# Reading a nanobody interface on ribosome-binding factor A

## The starting design and how it sits

The target is ribosome-binding factor A (RbfA), a bacterial protein that helps the small ribosomal subunit mature; the chain used here may be one domain of it.

Target sequence: MRWWRLKMPKSRNLSRNESLMLRHLSEIISYKVGDPSLGLATVSAVELTRDYSYAKVYISFLGDGDVEAKMEILNNASGFIRHELSQKMNIRKTPELRFIYDDTFERVAKLDELLKRTKK

The binder is a nanobody, a single antibody domain that reaches its target mainly through three loops, CDR1, CDR2 and CDR3.

Starting binder sequence: QVQLVESGGGSVQAGGSLRLSCAASGRTSNIFYMAWFRQAPGKERENVAVIFSKVPRTYYAESVKGRFTISRDNAKNTVYLQMNSLKPEDTAVYYCAAYVYPDEDSSVARAYTYWGQGTQVTVSS

Folding the sequences together gives this model.
């Protein structure tokens, strides 16, 4: 019945802005957040709301360390990160950033190791 | 979309040196950084070194600073890890990784980490 509305893809402009945000956030976090306790944080995905009010920013960390403490560093720097992002984006409204821990890297590495062992 | 092939692993006595290479192929234009990781038996995979594609920046784990050097040959899309003053604690499978962000016009705002197959490094006492 209303099937044509249920499967509509994101607008091209929204998807492009999400991809640009991912690129800019990766650079801002890697180059400009100066807390050495953060280590190397990797932006794996960005999900921007249609009204640009919020962006979910999925973060994973490479190496050991207290994930909760590292997430706190990012949250405390969110205003700085948002300001830097606003300087790089050509959009009316810079979203509030919501950092979400993504443990996919760790789970995939463990799965790959298990799969290599089971192929014998 | 990115393939990574490591080489240069092997066995060496403590105090010796090895040089690892990682050749990247495929769609390499969006590589943000390349990295070396290692995993010893019974331990989690850990970052060893990182080199960024477009800026002269590197990072090293504290345990390898002063002994290991990461470098890049951009013309060959190849990253190297020069490992000097090797210790038995450096024994591990070493993996090359590439962090790749999406094209600007991608319909998917997701970055991917691509991994090589790993190369064994064994350091004897």
């Amino acid at each position: 019945m209303r099937w044509w509305r249920l499967k509509m893809p994101k607008s091209r402009n929204l998807s492009r802005n999400e991809s640009l945000m991912l690129r800019h956030l990766s650079e801002i976090i890697s180059y400009k957040v100066g807390d050495p306790s953060l280590g190397l944080a990797t932006v794996s995905a960005v999900e921007l709301t249609r009204d640009y009010s919020y962006a979910k920013v999925y973060i994973s960390f490479l190496g050991d360390g207290d994930v909760e403490a590292k997430m706190e560093i990012l949250n405390n720097a969110s205003g700085f990160i948002r300001h830097e992002l606003s300087q790089k984006m050509n959009i009316r409204k810079t979203p509030e950033l919501r950092f979400i821990y993504d443990d996919t890297f760790e789970r995939v590495a463990k799965l790959d190791e298990l799969l290599k062992r089971t192929k014998k | 979309q990115v393939q990574l092939v490591e080489s240069g692993g092997g066995s060496v006595q403590a105090g010796g040196s090895l040089r690892l290479s990682c050749a990247a192929s495929g769609r390499t234009s969006n590589i943000f950084y390349m990295a070396w990781f290692r995993q010893a038996p019974g331990k989690e995979r850990e970052n060893v070194a990182v080199i960024f594609s477009k800026v002269p920046r590197t990072y090293y784990a504290e345990s390898v600073k002063g002994r290991f050097t990461i470098s890049r040959d951009n013309a060959k899309n190849t990253v190297y890890l020069q490992m000097n003053s090797l210790k038995p604690e450096d024994t591990a499978v070493y993996y090359c990784a590439a962090y790749v962000y999406p094209d600007e016009d991608s319909s998917v705002a997701r970055a991917y980490t691509y991994w090589g197959q790993g190369t064994q490094v064994t350091v004897s006492s």

Residues are numbered sequentially along each chain, so binder numbers do not follow an antibody scheme. Every structure and every effect on binding described here is a computed estimate, plausible at best, and none has been measured.

In the starting model, the binder covers a target surface made of helix and strand. From CDR1, Phe32 rests against target residues Ser26, Glu27, Ser30 and Tyr31, while Tyr33 reaches Thr42 and Leu62. CDR2 lies nearby, with Val50 on Leu40 and both Phe52 and Val55 at Tyr31. The long CDR3 runs past Ser19, Leu22 and Arg23, and its Ala109 and Ala111 pair backbone to backbone with target strand residues Val46 and Ser44. This design is the first template. A mutation that improves the prediction enters the template; otherwise the template stays as it is.

## CDR3 beside Arg23, CDR1 beside Leu62

Trial 1. Problem: Could Y101F, in CDR3, cost the binder some of its grip on the target?

Solution: No, the predicted grip tightens, and Phe101 joins the template. Tyr101 lies against the target's Arg23; Phe101 covers Leu22 and Ser26 as well. Elsewhere the binder's Glu104 loses its packing on Leu20 and Arg23, and Ser106 loses a backbone hydrogen bond to Ser19. A likely reason for the net gain is that a ring without a hydroxyl is more at home beside greasy Leu22.

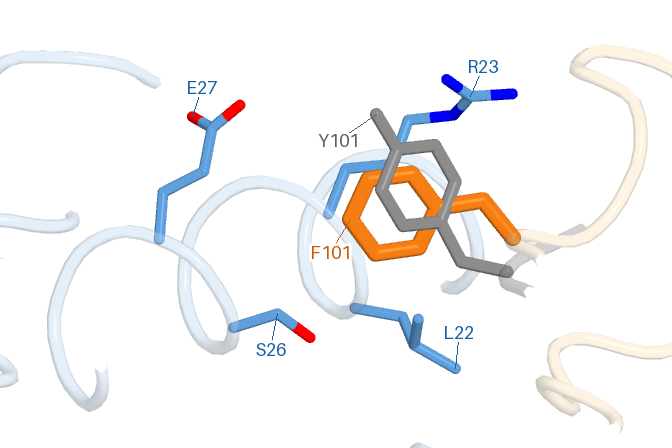
Y101F with the target's Leu22, Arg23, Ser26 and Glu27; the old side chain is gray, the new one orange and the target's residues blue. Only one of the repeated predictions is pictured each time, with dashes for its possible hydrogen bonds; the description keeps to bonds found in a majority of the models.

Trial 2. Problem: Is the Y33D variant, altered in CDR1, worse at binding than the template?

Solution: Yes, far worse by prediction, so Tyr33 stays. In the template, Tyr33 lies over the target's Leu40 and Leu62 and hydrogen-bonds to Thr42. With Asp33 the model cannot settle on a reliable placement, so there are no new contacts to interpret. The chemistry still suggests a cause: aspartate is small and charged, a poor substitute for an aromatic ring between two leucines.

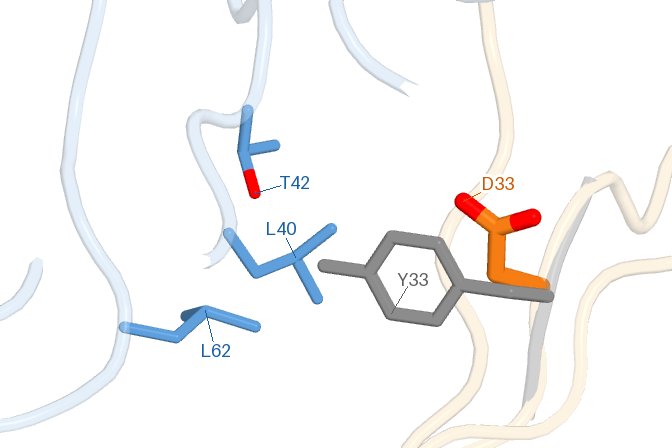
Y33D laid onto the earlier design's pose, with the target's Leu40, Thr42 and Leu62.

## CDR2 at Tyr31 and the end of CDR3

Trial 3. Problem: Evaluate the effect of R57K, in CDR2, together with T113W, late in CDR3, on the affinity of the binder for the target.

Solution: Predicted affinity increases, and both mutations enter the template. Arg57 lies against the target's Tyr31; Lys57 gives that up, and its side chain hydrogen-bonds to the backbone of Ser30 instead. Thr113 has no lasting contact, whereas Trp113 covers Leu62 and Phe105. A large aromatic side chain plausibly suits that greasy pair, but the two mutations arrive together, so the gain cannot be assigned to either.

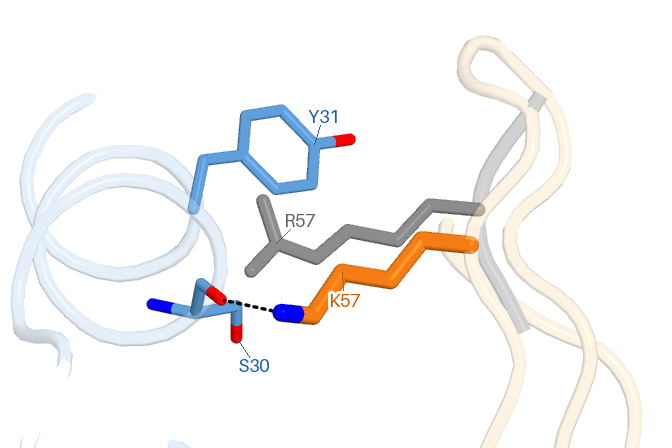
R57K with the target's Ser30 and Tyr31.

Trial 4. Problem: In a hypothetical where the template acquires N30W in CDR1 and F101I in CDR3, which direction would binding move?

Solution: Probably nowhere; the prediction stays flat and the template is unchanged. Asn30 hydrogen-bonds to the target's Arg23, and Trp30 finds no stable partner. Ile101 keeps Leu22 and Arg23, drops Ser26 and adds a backbone hydrogen bond to Arg23. Around them, the binder's Asp105 forms a salt bridge with Arg16, Ser107 meets Ser15 and Val108 makes a backbone hydrogen bond to Ser19, while Pro102 leaves Leu22 and Arg110 leaves Ala45 and Asp102. These gains and losses may simply offset each other.

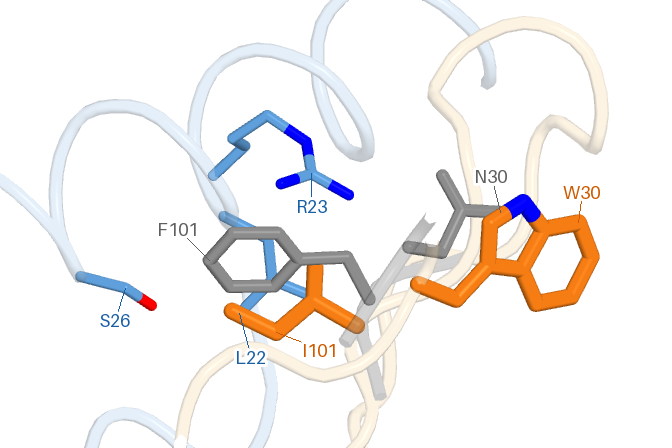
F101I and N30W with the target's Leu22, Arg23 and Ser26.

## The CDR2 patch

Trial 5. Problem: Would you kindly tell me whether the variant with V50G and V55Q, both in CDR2, is a gain or a loss for binding, in your view?

Solution: Seemingly a loss, according to the model, and both valines stay. Val50 covers the target's Leu40, and Gly50 has no side chain to do so. Gln55 remains against Tyr31, as Val55 was. The binder's Tyr33 also loses its hydrogen bond to Thr42, though Ala109 picks up Ser19. The bare spot over Leu40 is a reasonable suspect, but this pair does not separate the two changes.

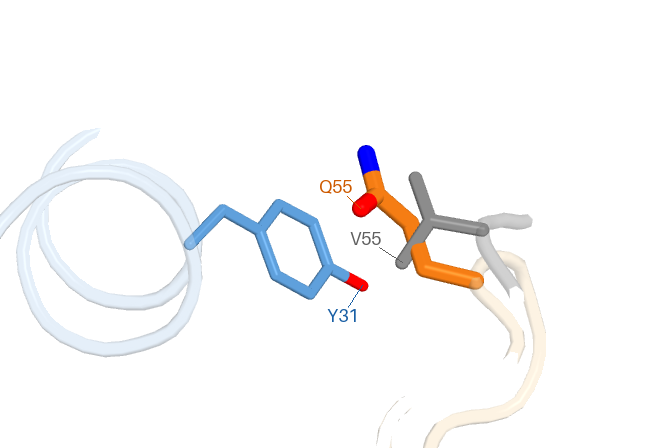
V55Q with the target's Tyr31.

Trial 6. Problem: Could F52L, also in CDR2, cost the binder some of its grip on the target?

Solution: Yes, the predicted grip loosens, and Phe52 is kept. Phe52 spans the target's Ser30, Tyr31 and Leu40; Leu52 holds on to Tyr31 alone. Farther off, the binder's Trp115 loses Phe105. Leucine is greasy too, so the likely shortfall is its smaller size and missing ring.

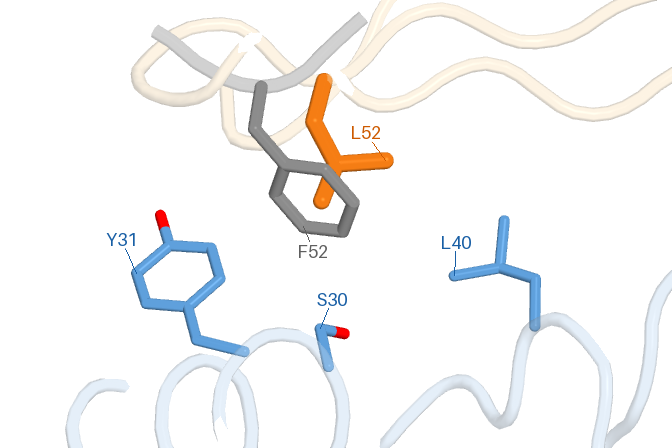
F52L with the target's Ser30, Tyr31 and Leu40.

## CDR3 along the helix

Trial 7. Problem: Is the variant with F101Q and P102E, neighbors in CDR3, worse at binding than the template?

Solution: Yes, far worse in the model, and neither mutation is kept. Gln101 is not idle: its side chain hydrogen-bonds to Arg23 and to the backbone of Ser19, and it still touches Leu22. Glu102, however, has no stable contact, where Pro102 covers Leu22 and makes a backbone hydrogen bond to Arg23. The binder's Phe32 also moves, leaving Glu27, Ser30 and Tyr31 for Leu22 and Arg23, and Tyr33 gains a hydrogen bond to Ser30. Two polar side chains probably cannot replace the greasy cover lost, though their shares of the damage are unknown.

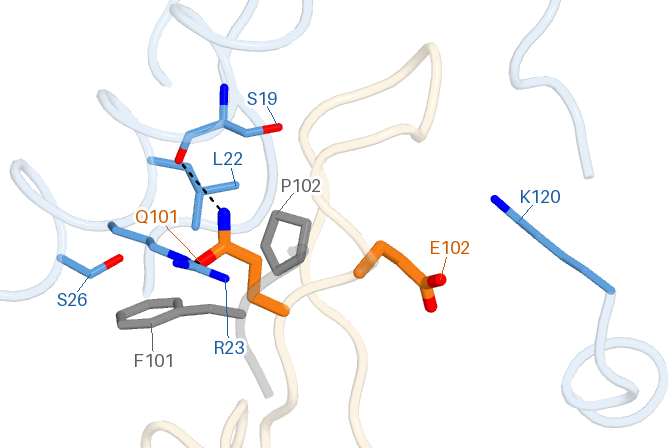
F101Q and P102E with the target's Ser19, Leu22, Arg23, Ser26 and Lys120.

Trial 8. Problem: Evaluate the effect of F52L in CDR2 plus A109V in CDR3 on the affinity of the binder for the target.

Solution: Predicted affinity decreases by a large margin, and the template stands. Leu52 again keeps only Tyr31. Val109 touches Ser15, Glu18 and Ser19, but the backbone pairing that Ala109 makes with the target's Val46 is gone; Arg110 gains Ser44. Since F52L alone gives a smaller drop, A109V probably adds harm of its own, perhaps because the bulkier side chain disturbs that pairing.

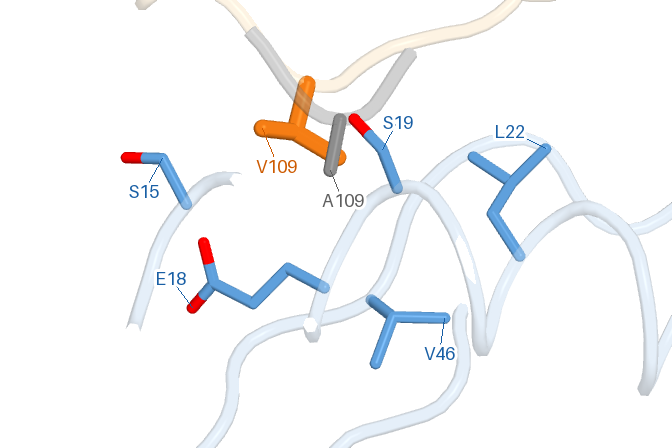
A109V with the target's Ser15, Glu18, Ser19, Leu22 and Val46.

Trial 9. Problem: In a hypothetical where the template acquires F101E, in CDR3, which direction would binding move?

Solution: Downward, most likely, so Phe101 remains. Glu101 still lies along the target's Leu22 and Arg23 and hydrogen-bonds to Ser26. Pro102 and Ser106 both gain contact with Ser19, but the binder's Lys54 comes close to the like-charged Arg23, and the salt bridge from Arg110 to Asp102 is lost. A plausible reason is that a charged group sits poorly against Leu22, even with an arginine next door.

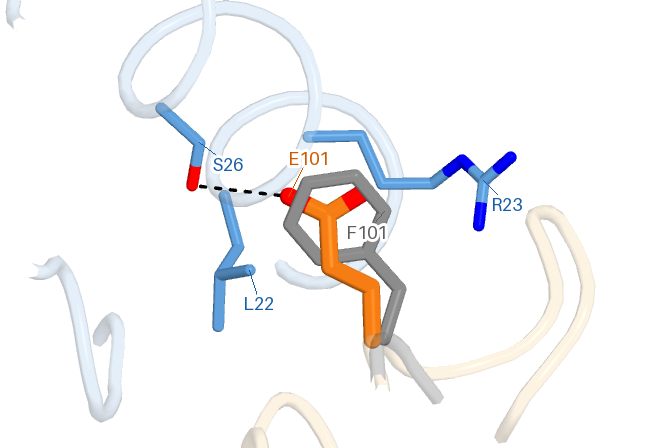
F101E with the target's Leu22, Arg23 and Ser26.

Trial 10. Problem: Would you kindly tell me whether the D103E variant, altered in CDR3, is a gain or a loss for binding, in your view?

Solution: Seemingly neither; the model calls it a wash, and Asp103 stays. Asp103 only grazes the target's Ser19 and Arg23, and Glu103 only grazes Ser19. The charge is the same and little contact is at stake, which fits the flat result.

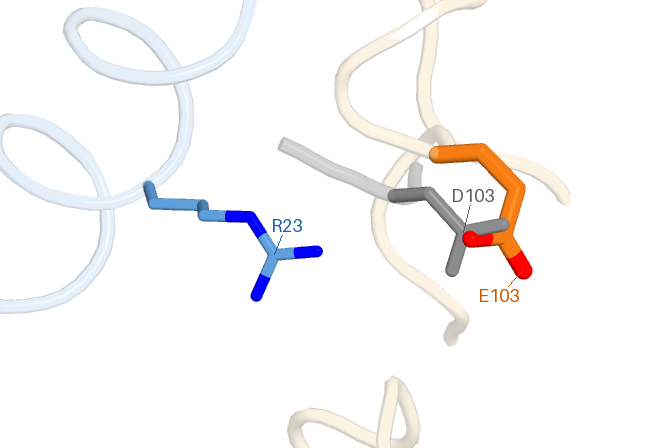
D103E with the target's Arg23.

Trial 11. Problem: Could D105E, two residues further along CDR3, cost the binder some of its grip on the target?

Solution: No, the predicted grip stays as before, and the template keeps Asp105. Asp105 makes only slight contact with the target's Arg16, while the longer Glu105 forms a salt bridge with it. The contacts alone would suggest a gain, and they do not explain why none is predicted.

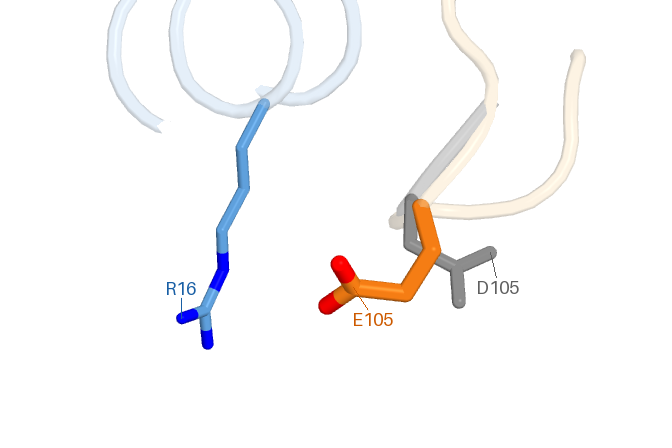
D105E with the target's Arg16.

## The strand edge and CDR1

Trial 12. Problem: Is the Y99I variant, altered in CDR3, worse at binding than the template?

Solution: No, the two are predicted to be comparable, and Tyr99 stays. Tyr99 lies on the target's Thr42 and Val43, and its side chain hydrogen-bonds to the backbone of Val43. Ile99 makes only light contact with both residues. The binder's Tyr33 gains packing on Thr42, which may make up part of the loss, while Arg110 loses its salt bridge with Asp102.

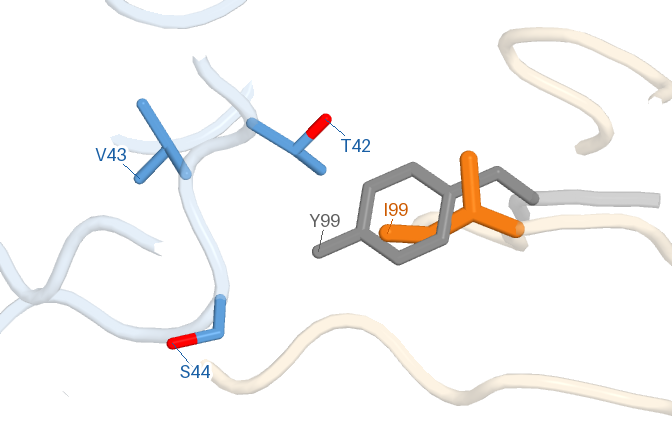
Y99I with the target's Thr42, Val43 and Ser44.

Trial 13. Problem: Evaluate the effect of F32Q, in CDR1, on the affinity of the binder for the target.

Solution: Predicted affinity decreases sharply, and Phe32 is retained. Phe32 fills the space beside the target's Ser26, Glu27, Ser30 and Tyr31; Gln32 just brushes the two serines. The disturbance spreads: the binder's Tyr33 loses Thr42 and Leu62, Arg110 loses Asp102, and Lys54 nears the like-charged Arg23. The polar, ringless glutamine probably cannot fill the role of the aromatic side chain.

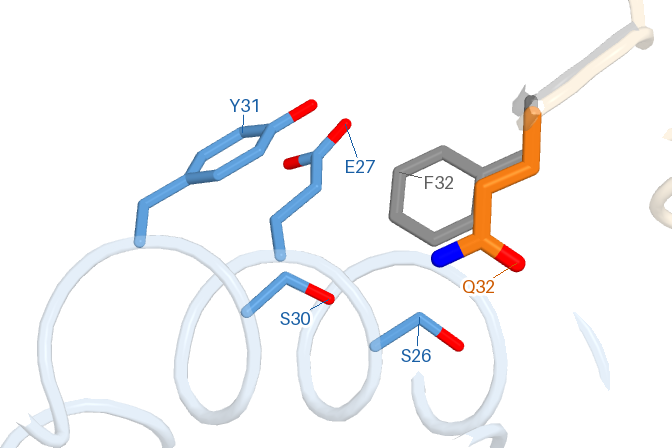
F32Q with the target's Ser26, Glu27, Ser30 and Tyr31.

Trial 14. Problem: In a hypothetical where the template acquires Y33V in CDR1 and Y59D in CDR2, which direction would binding move?

Solution: Probably nowhere; the prediction is flat, and both tyrosines stay. Val33 keeps the target's Leu40 but loses Leu62 and the hydrogen bond to Thr42. Asp59 loses the contact Tyr59 has with Gly39, and Phe32 lets go of Ser30. In return, Pro102 reaches Ser19 and Ala111 reaches Leu22. Those gains may compensate, but the contacts do not settle it.

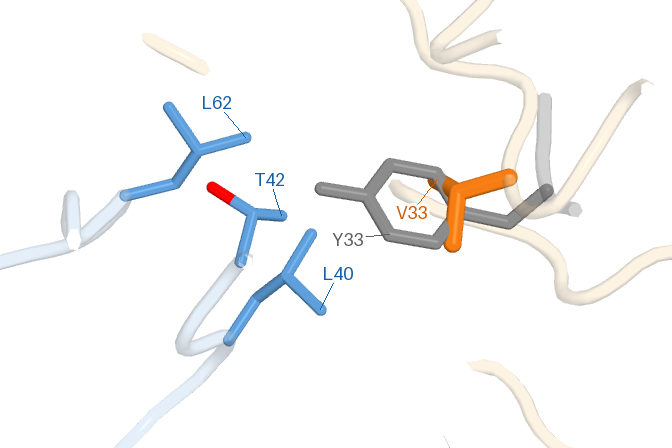
Y33V with the target's Leu40, Thr42 and Leu62.

Trial 15. Problem: Would you kindly tell me whether the Y33F variant is a gain or a loss for binding, in your view?

Solution: Seemingly a gain in the model, and Phe33 joins the template. It keeps the target's Leu40 and Leu62 and now packs against Thr42, where Tyr33 had a hydrogen bond. Pro102 gains Ser19, while Arg110 loses its salt bridge with Asp102. The likely reason is that the ring matters more here than the hydroxyl, given two leucines to cover.

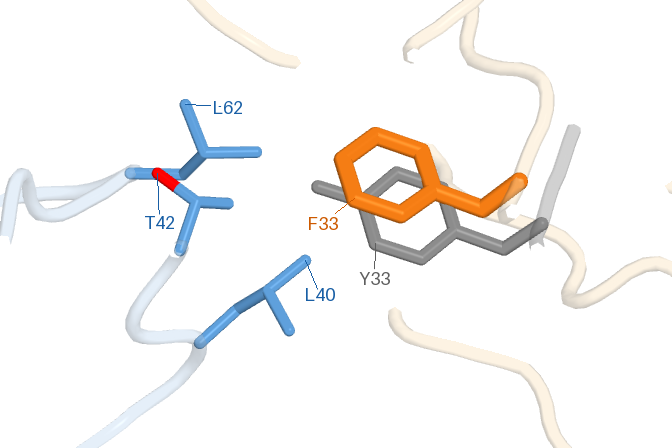
Y33F with the target's Leu40, Thr42 and Leu62.

## CDR3 at positions 112 and 101

Trial 16. Problem: Could Y112F, in CDR3, cost the binder some of its grip on the target?

Solution: No, the predicted grip stays as before, and Tyr112 is kept. Neither Tyr112 nor Phe112 has a lasting contact with the target, so losing a hydroxyl here plausibly changes little.

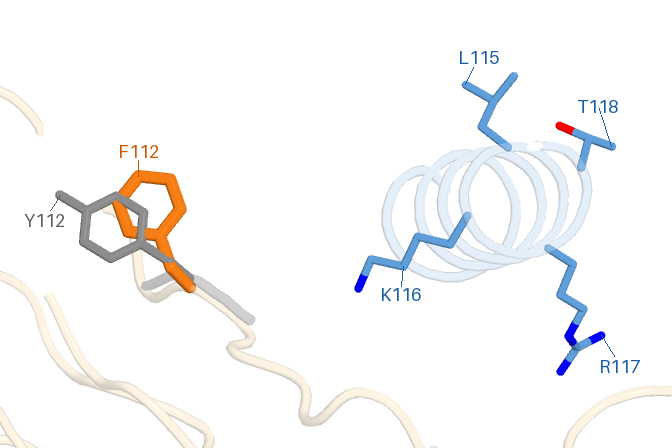
Y112F with the target's Leu115, Lys116, Arg117 and Thr118.

Trial 17. Problem: Is the Y112L variant worse at binding than the template?

Solution: No, they are predicted to be comparable, and the template is unchanged. Leu112 also lacks a stable partner. The binder's framework residue Glu44 gains contact with the target's Lys110, with no visible benefit. Even removing the ring seems to matter little at a position this detached.

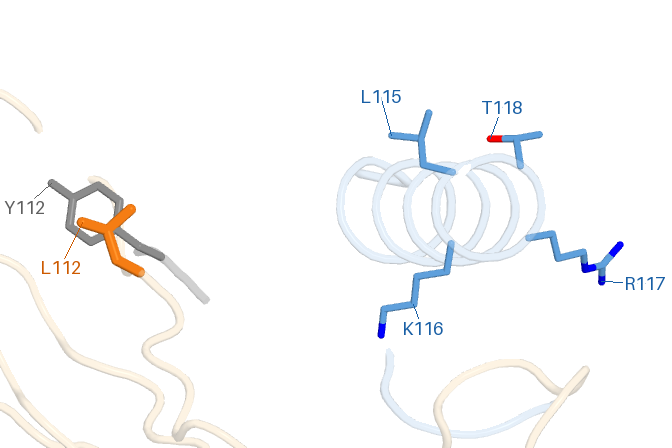
Y112L with the target's Leu115, Lys116, Arg117 and Thr118.

Trial 18. Problem: Evaluate the effect of F101L, in CDR3, on the affinity of the binder for the target.

Solution: No discernible effect on predicted affinity, and Phe101 stays. Leu101 keeps the target's Arg23 and Ser26 but loses Leu22. Nearby, Glu104 gains Arg23, Asp105 gains Arg16, and Ser106 makes a backbone hydrogen bond to Ser19. These may offset the loss, and leucine is at least still greasy.

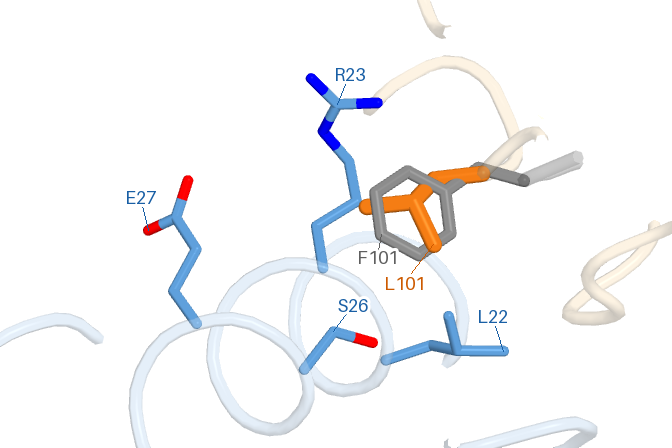
F101L with the target's Leu22, Arg23, Ser26 and Glu27.

The best design overall is therefore the template left by trial 15. It carries Y33F, R57K, Y101F and T113W, and is predicted to bind far better than the starting design.

Final binder sequence: QVQLVESGGGSVQAGGSLRLSCAASGRTSNIFFMAWFRQAPGKERENVAVIFSKVPKTYYAESVKGRFTISRDNAKNTVYLQMNSLKPEDTAVYYCAAYVFPDEDSSVARAYWYWGQGTQVTVSS

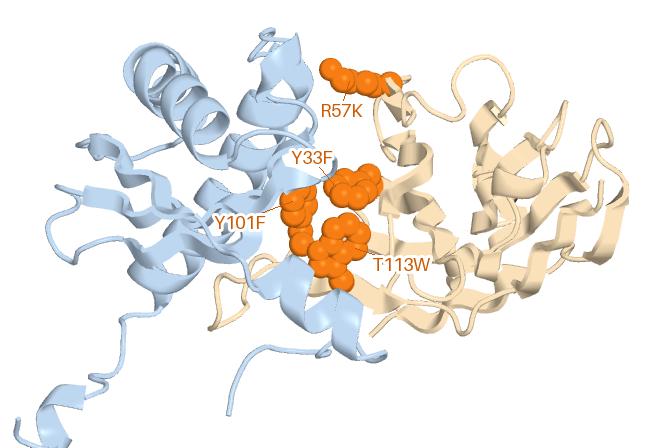
The whole final complex, with the target pale blue, the binder pale orange and the side chains that differ from the start shown as orange spheres.

## What this target wants from a binder

The predictions favor a greasy, largely aromatic surface over the target's Leu22, Tyr31, Leu40 and Leu62. Phenylalanine at binder positions 32 and 52 looks important: glutamine at 32 is predicted to be very costly, and leucine at 52 clearly so. At position 33, phenylalanine ranks above tyrosine and aspartate is strongly disfavored; valine holds level, though only tested alongside Y59D.

Position 101 wants a greasy side chain. Phenylalanine ranks above tyrosine, leucine matches it, and isoleucine seems to as well, though it came with N30W. Glutamate is worse, and glutamine fares badly in company with P102E. Hydrogen bonds gained there do not rescue the prediction.

Other lessons are less certain. Tryptophan at 113 may help by covering Leu62 and Phe105, but it arrived with R57K. Valine at 50 seems worth keeping over Leu40, and a small alanine at 109 seems to protect the backbone pairing with Val46, yet neither position was tested alone. Positions 103, 105 and 112 tolerate the changes tried, as does 99 with isoleucine, so they offer freedom more than predicted affinity. What to avoid is charged or polar side chains facing the leucines, and trimming the aromatic rings at 32 and 52.